# Tuning a minibinder against a Ceratobasidium effector protein

Our target is an effector protein from Ceratobasidium sp. AG-Ba.

Target sequence: MRFTSYILAASAALLGSGVVQGLTINPKTITPPKHLYSFSLKFTDNYAFSGPLGYRVGLGLTGGDMTAPNGTLIGKFIPGIGGETGIIDTNNNLQIDVRGYVKFADEPNSYAFLHITGVGPLAGKPYDAHHIETNSTTRSAWNTYFVVANVTLVNPALLIGDAFAWSTSA

Starting minibinder: MDFSRFSIEELIELLLEADDDEDAERIFQAYRDRRAERGADPEKTESILVFLVFAYGDLRKERDDPDGDPAQIEGIRAFIRRIAAL

The predicted pose of the binder on its target:
């Protein structure tokens, strides 16, 4: 009986305080991500076609650079692996879909796989997300980063951008 | 040729028939100028122009190929008209 009375009194105090019922749900803010790298992607000639889903793009990857925020070269995109296979859809949205492999220049036998996806109106400022997978020991934290980039298509053969990360590591 | 007197719609029809890259470049500049005259955002105009240049190259490759596919030529022409109107 004493434990039952204590439990009921404690439960009534928690429910009677109104703390849970009086709370306003306030959305958490998003802190700015940190500049992780800048990059360029170089492409072949376009093998685009007009199809039922829109204007399908097909660009082979011929190279590119990855630079640290201070401008130091940290990696190179491996030519002949990956490319752009996105689409300008029938609503004139650019659907970005790029894959690439980076060889890190400052760490032996160290690579990253990048899968880059994005969406935005063709006549707008596109952003994309970078999924990064790496065997780098010095950059192992990149495997858990959430990465976004702004991008500029300078011409059909050259895309440039700046990538920014939120760390999910402690 | 002086492209300054043509509307956006006329410029795009001229682009679709162009066979001289110097004429195409002048058409792109005139397109830029017509958009500026109607108060279009210059960043938006430049984004469209990147894809117009891109698609013009694709059109030339398919159109100029003796084995070019007429359905692809029409699809690329339709794409150019569609994005130029943005």
């Amino acid at each position: 009986m004493r434990f039952t009375s204590y439990i009921l009194a404690a439960s009534a105090a928690l429910l009677g305080s109104g703390v849970v019922q009086g709370l306003t749900i306030n959305p958490k803010t998003i802190t700015p991500p940190k500049h992780l790298y800048s990059f360029s992607l170089k492409f072949t000639d376009n093998y685009a076609f007009s199809g039922p889903l829109g204007y399908r793009v097909g660009l082979g990857l011929t190279g590119g650079d990855m630079t640290a925020p201070n401008g130091t070269l940290i990696g190179k995109f491996i030519p002949g692996i990956g490319g752009e296979t996105g689409i300008i859809d029938t609503n004139n949205n650019l659907q970005i879909d790029v894959r690439g492999y980076v060889k890190f220049a400052d760490e032996p036998n160290s690579y990253a796989f990048l899968h880059i996806t994005g969406v935005g109106p063709l006549a707008g400022k596109p952003y994309d997300a970078h999924h990064i997978e790496t065997n780098s020991t010095t950059r192992s934290a990149w495997n858990t980063y959430f990465v976004v980039a702004n991008v500029t298509l300078v011409n059909p053969a050259l895309l440039i951008g700046d990538a920014f990360a939120w760390s999910t590591s402690a | 040729m002086d492209f300054s007197r043509f509307s956006i719609e006329e410029l795009i029809e001229l682009l679709l028939e162009a066979d001289d890259d110097e004429d195409a470049e002048r058409i792109f500049q005139a397109y830029r100028d017509r958009r500026a005259e109607r108060g279009a955002d210059p960043e938006k105009t430049e984004s469209i122009l990147v894809f117009l240049v891109f698609a013009y190259g694709d059109l030339r490759k398919e159109r100029d190929d003796p084995d070019g596919d007429p359905a692809q030529i029409e699809g690329i022409r339709a794409f150019i008209r569609r994005i130029a109107a943005l």

Every structure and effect on binding described here comes from computational prediction, not from laboratory measurement.

## Step 1: A55V/K61F/Q72R

We begin with three binder residues. On helix 3, Ala55 grazes target Tyr55 and Lys61 hydrogen-bonds to target Asn46's backbone. On helix 4, Gln72 rests against target Phe49 and bonds to Ser50's backbone.

The variant is predicted to be a far weaker binder. It has no reliable placement on the target, so contacts cannot tell us why.

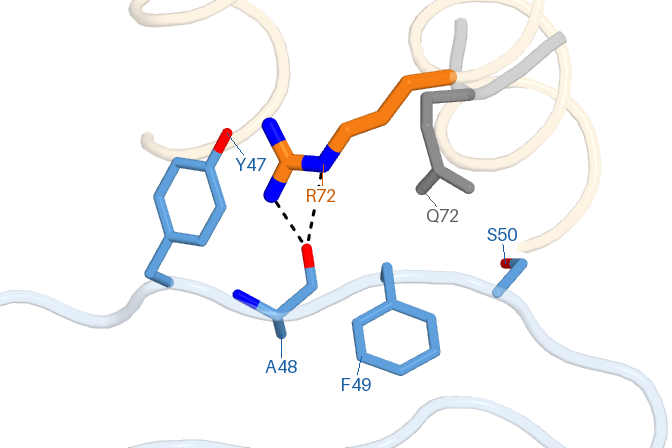
Q72R beside target Ala48, Phe49 and Ser50, with the old side chain gray, the new one orange and target residues blue. These views use one predicted model apiece and draw its polar contacts as dashes; only those that persist from model to model count as bonds in the text.

## Step 2: F54M/L86I

Binder Phe54, on helix 3, lies against target Asn46 and Pro156, while the terminal Leu86 meets target Asn92.

Following these replacements, the target is expected to be bound far better, and this becomes our working design. Met54 keeps its neighbours and adds target Tyr55, and Ile86 stays on Asn92. Flexible methionine may fit better than a rigid ring, though we cannot separate the two replacements.

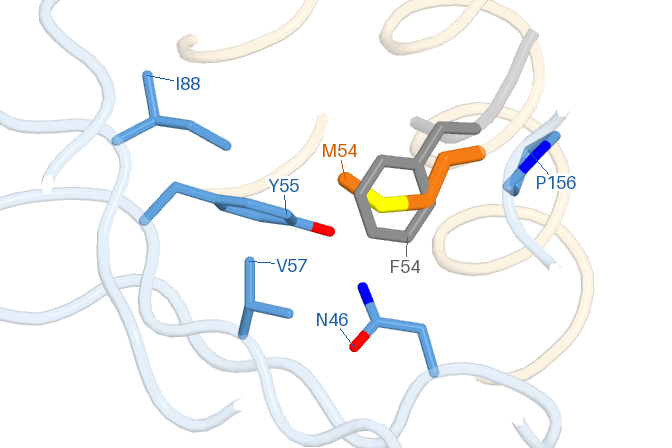
F54M among target Asn46, Tyr55 and Pro156.

## Step 3: V50R/F51I/Q72Y

On helix 3, binder Val50 touches target Leu153, Asn155 and Pro156, and Phe51 fills a hydrophobic patch of target Ile88, Leu94, Leu122 and Leu153. Gln72 holds target Phe49 and Ser50.

If we replace all three, the predicted verdict is a large impairment. Arg50 and Tyr72 find backbone hydrogen bonds, but Ile51 loses target Leu94 and Leu153. Perhaps those bonds cannot repay the lost packing.

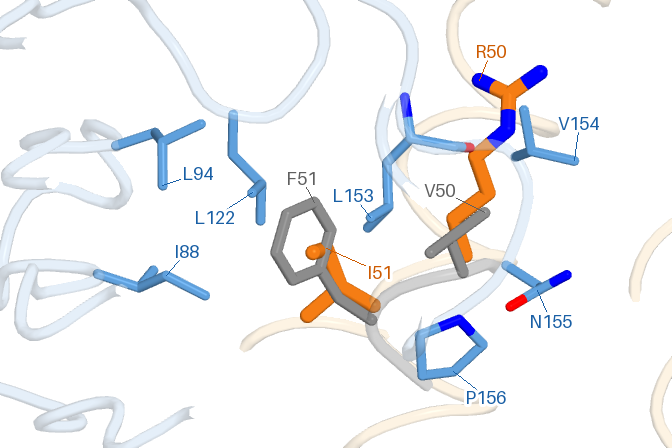
F51I and V50R near target Ile88, Leu94, Leu122 and Leu153.

## Step 4: K44M/A55I/R82N

Binder Lys44, on helix 3, leans on target Ala123, and Ala55 skims target Tyr55. Arg82, on helix 4, touches target Thr90 and hydrogen-bonds to Asn92 and Asp89's backbone.

This variant is modelled as a far weaker binder. Met44 keeps its contact and Ile55 reaches the tyrosine, but Asn82 hardly meets Asn92. Asparagine is probably too short for arginine's bonds.

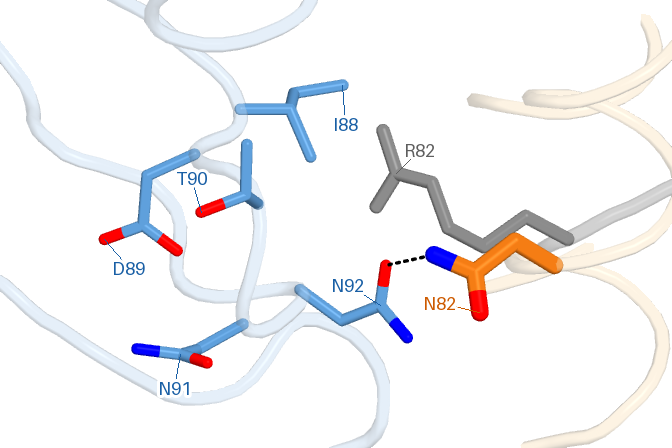
R82N beside target Asp89, Thr90 and Asn92.

## Step 5: K44D/Q72E/I83K

Binder Lys44 touches target Ala123, Gln72 bonds to target Ser50, and Ile83, on helix 4, brushes target Asn92 and Leu122.

After these replacements, predicted binding is far worse, with no dependable arrangement of the complex. A charge beside Leu122 could be costly, but that is conjecture.

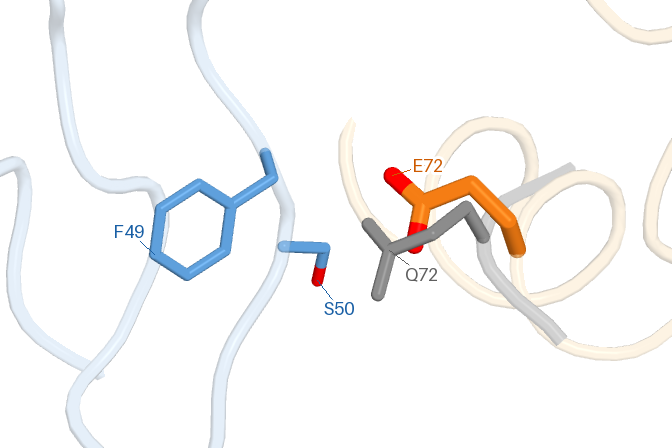
Q72E beside target Phe49 and Ser50.

## Step 6: I48E/F51D/I86F

Binder Ile48, on helix 3, covers target Leu122 and Ala123. Phe51 occupies the hydrophobic patch, and Ile86 meets target Asn92.

With these replacements, the computed verdict is severe impairment. No trustworthy complex emerges. Plausibly, the new carboxylates would have to shed water against a nonpolar surface offering little in return.

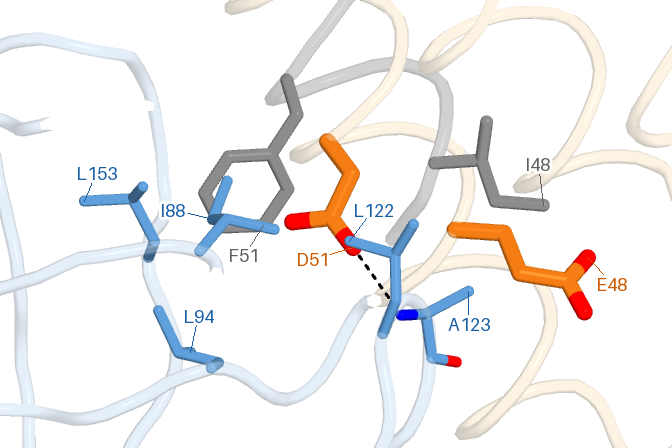
F51D and I48E near target Ile88, Leu122, Ala123 and Leu153.

## Step 7: K61H/Q72L/I86K

Binder Lys61 and Gln72 bond to the target backbone at Asn46 and Ser50 respectively, while Ile86 touches target Asn92.

We get a far weaker predicted binder, whose position is uncertain. Leucine's side chain cannot hydrogen-bond as glutamine's does, which may contribute.

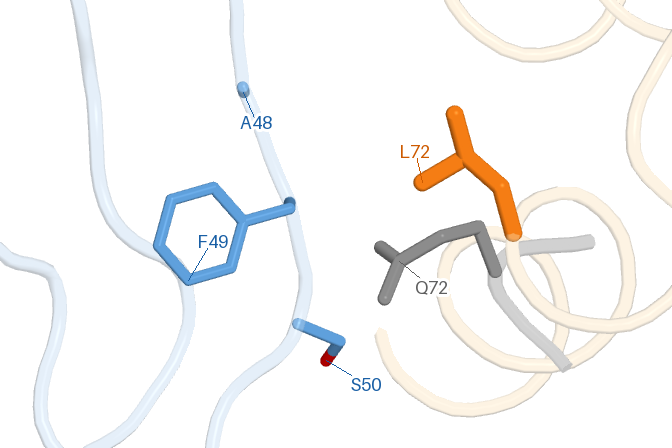
Q72L beside target Ala48, Phe49 and Ser50.

## Step 8: S47D/A55L

Binder Ser47, on helix 3, lightly touches the target loop from Leu122 to Gly124, and Ala55 grazes target Tyr55.

Following this pair, the target is predicted to be bound far worse. Yet Asp47 bonds to Gly124's backbone and forms a salt bridge with target Lys125. Leu55 meets the tyrosine while binder Ile76 loses it, so added bulk may disturb neighbouring packing.

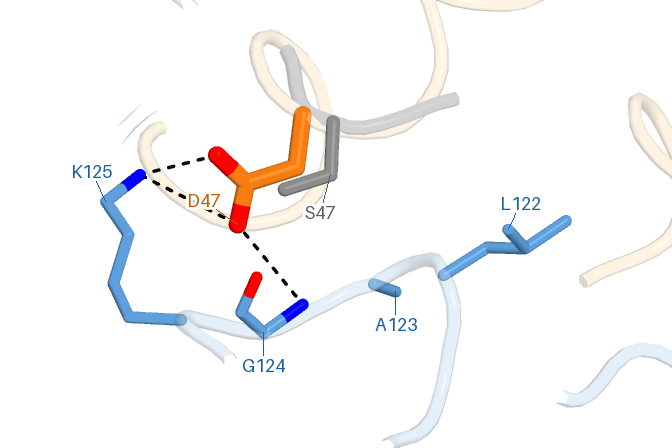
S47D beside the target loop from Leu122 to Lys125.

## Step 9: V50R/M54Q/F79R

Binder Val50 and Met54 share target Pro156, while Phe79, on helix 4, spans target Tyr55 and Ile88.

If all three become polar, the prediction is a large impairment. The binder finds no convincing placement, possibly because so much nonpolar surface is gone.

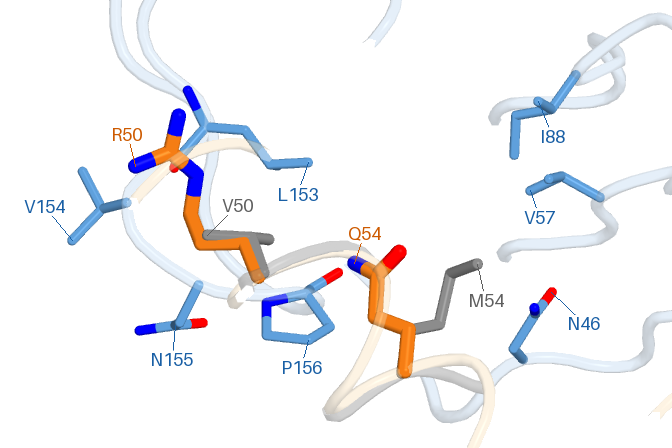
M54Q and V50R, laid onto the earlier design's pose, near target Asn46, Leu153 and Pro156.

## Step 10: K44E/F51H/I76V

Binder Lys44 rests on target Ala123, Phe51 sits in the hydrophobic patch, and Ile76, on helix 4, touches target Tyr55.

This variant is predicted to be a stronger binder and becomes the working design. Glu44 and Val76 keep those contacts, and His51 retains the patch except Leu94. Binder Glu43 now reaches target Lys125, while Ser47 and Gln72 gain bonds to the target backbone at Leu122 and Ala48. Smaller side chains may let the helices settle, but no single replacement can claim the credit.

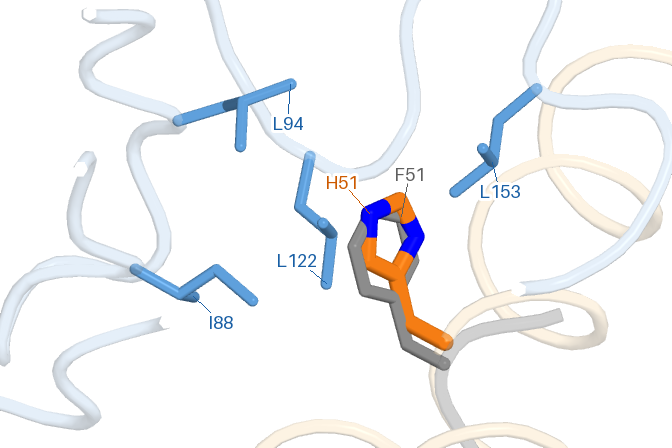
F51H among target Ile88, Leu94, Leu122 and Leu153.

## Step 11: E44W/F79V

Binder Glu44 touches target Ala123, and Phe79 bridges target Tyr55 and Ile88.

After these replacements, we expect far worse binding. Trp44 adds target Gly124, but Val79 loses Ile88, and binder Asp58 loses its hydrogen bonds to target Asn46 and Tyr55. The large ring may help hold that region in place.

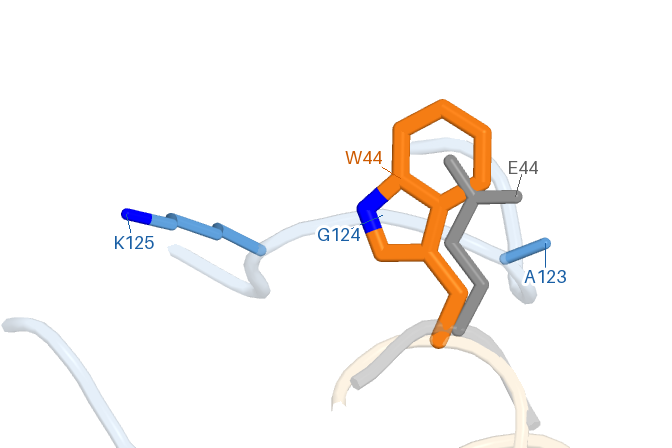
E44W beside target Ala123, Gly124 and Lys125.

## Step 12: I48M/G75N

Binder Ile48 contacts target Ala123, while Gly75, on helix 4, scarcely reaches target Ser50.

Here the computed verdict is impairment. Met48 adds target Leu122 and Asn75 presses against Ser50, but binder His51 loses target Leu153. The extra bulk may shift the binder.

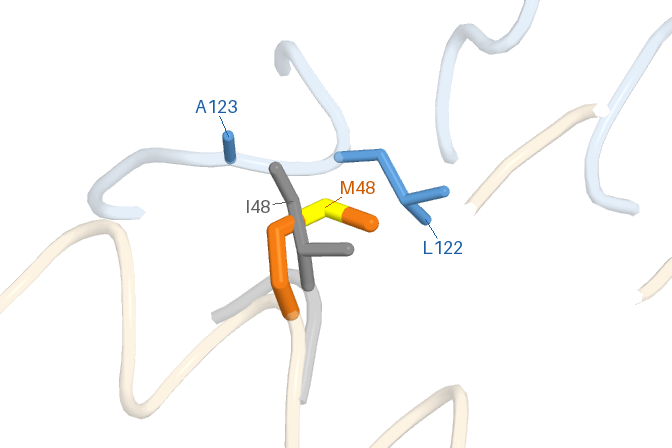
I48M beside target Leu122 and Ala123.

## Step 13: H51I/V76L/I83L

Binder His51 touches target Ile88, Leu122 and Leu153. Val76 meets target Tyr55, and Ile83 also leans on Leu122.

The result is a far weaker predicted binder. Leu76 adds target Ser50, but Leu83 slips from Leu122, binder Ser47 loses its bond there, and Ile51 again misses Leu153. A flat ring seems to span this patch better than a branched chain.

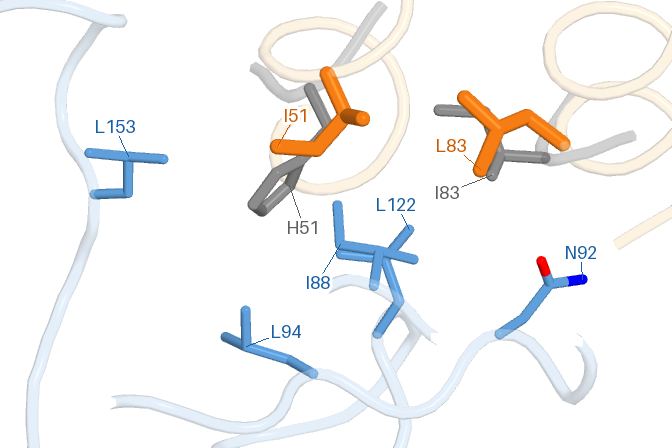
H51I and I83L near target Ile88, Asn92, Leu122 and Leu153.

## Step 14: V50Y/M54N

Binder Val50 lies on target Leu153 and Asn155, and Met54 on target Asn46, Tyr55 and Pro156.

Following these replacements, modelled binding is far worse. Tyr50 adds Pro156, but Asn54 keeps only that proline, and binder His51 loses Leu153. Asparagine likely lacks methionine's nonpolar reach, and tyrosine may crowd its neighbour.

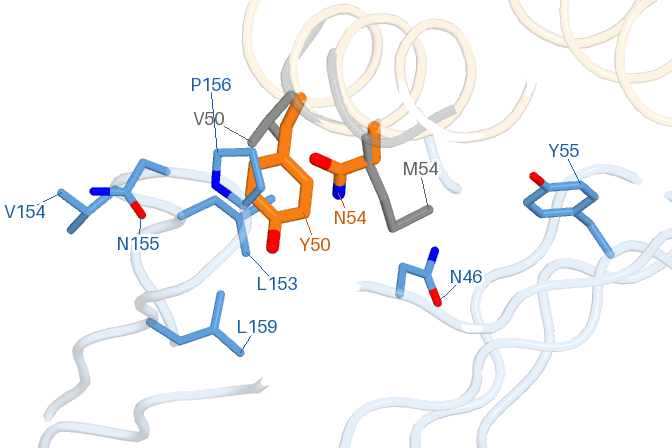
V50Y and M54N near target Asn46, Tyr55, Leu153 and Pro156.

## Step 15: I48D/V50I/Q72S

Binder Ile48 touches target Ala123, Val50 meets target Leu153 and Asn155, and Gln72 bonds to the target backbone at Ala48 and Ser50.

If we introduce these replacements, the predicted verdict is severe impairment, with no credible complex to inspect. A buried charge at 48 and serine's short reach are both possible causes.

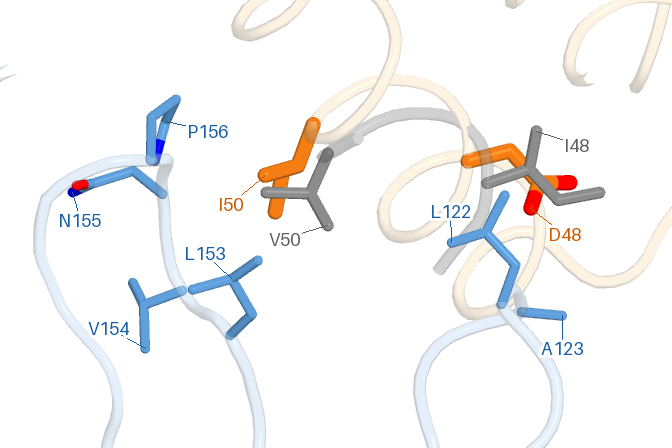
V50I and I48D near target Leu122, Ala123, Leu153 and Asn155.

## Step 16: E43D/V53S/I83F

On helix 3, binder Glu43 forms a salt bridge with target Lys125, and Val53 touches target Pro156. Ile83 rests on target Leu122.

This variant is computed to be a far weaker binder. Asp43 loses the bridge and Ser53 only skims the proline. Phe83 enters the hydrophobic patch while binder His51 loses Leu122, suggesting that the rings compete for room.

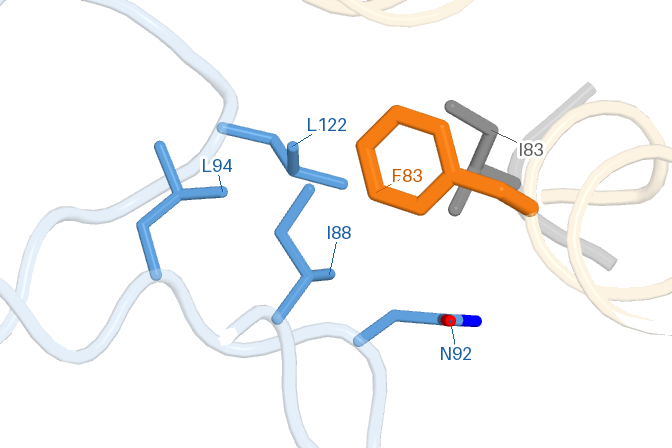
I83F among target Ile88, Asn92, Leu94 and Leu122.

## Step 17: E43T/G75M/I86M

Binder Glu43 pairs with target Lys125, Gly75 brushes target Ser50, and Ile86 touches target Asn92 and Leu122.

Following these replacements, the target is predicted to be bound worse. Met75 settles against Ser50 and Met86 adds target Ala123, but Thr43 has no lasting contact and binder Ile83 loses Leu122. The missing salt bridge may be part of the cost.

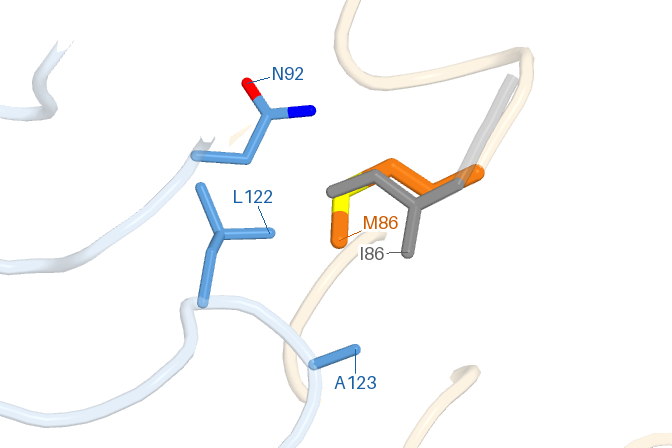
I86M beside target Asn92, Leu122 and Ala123.

## What this target wants

The best design comes from step 10. It carries K44E/F51H/F54M/I76V/L86I and is predicted to bind far better than the start, with a confidently modelled interface.

Final sequence: MDFSRFSIEELIELLLEADDDEDAERIFQAYRDRRAERGADPEETESILVHLVMAYGDLRKERDDPDGDPAQIEGVRAFIRRIAAI

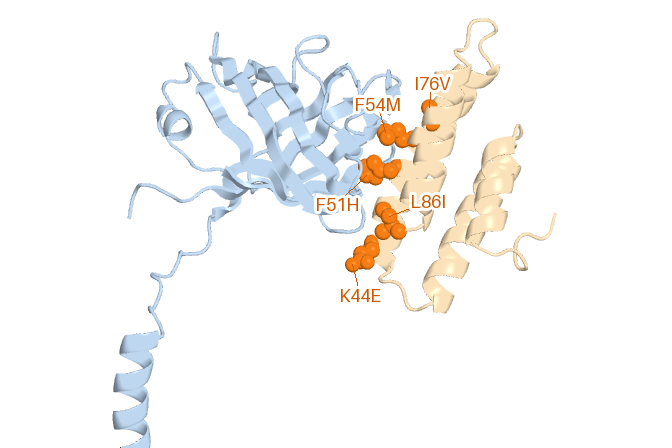
The final complex, with the target pale blue, the binder pale orange and side chains that differ from the start as orange spheres.

The predictions favor a largely nonpolar centre on binder helices 3 and 4. That means a flat ring at 51 facing target Ile88, Leu122 and Leu153, with flexible Met54, compact Val76 and aromatic Phe79 around target Tyr55. Branched hydrophobic residues at binder positions 48, 50, 53, 83 and 86 complete the packing.

Around that centre, they favor polar groups with suitable reach: binder Glu43 for target Lys125, Asp58 for target Asn46 and Tyr55, and Ser47, Lys61, Gln72 and Arg82 for the target's backbone.

They disfavor charges at the nonpolar positions, extra bulk at binder positions 50, 55 and 75, shorter side chains at 43 and 82, and replacing Gln72. Because replacements always come in groups here, each preference is an inference. The recurring lesson is that a new contact may not improve predicted binding when established ones are lost.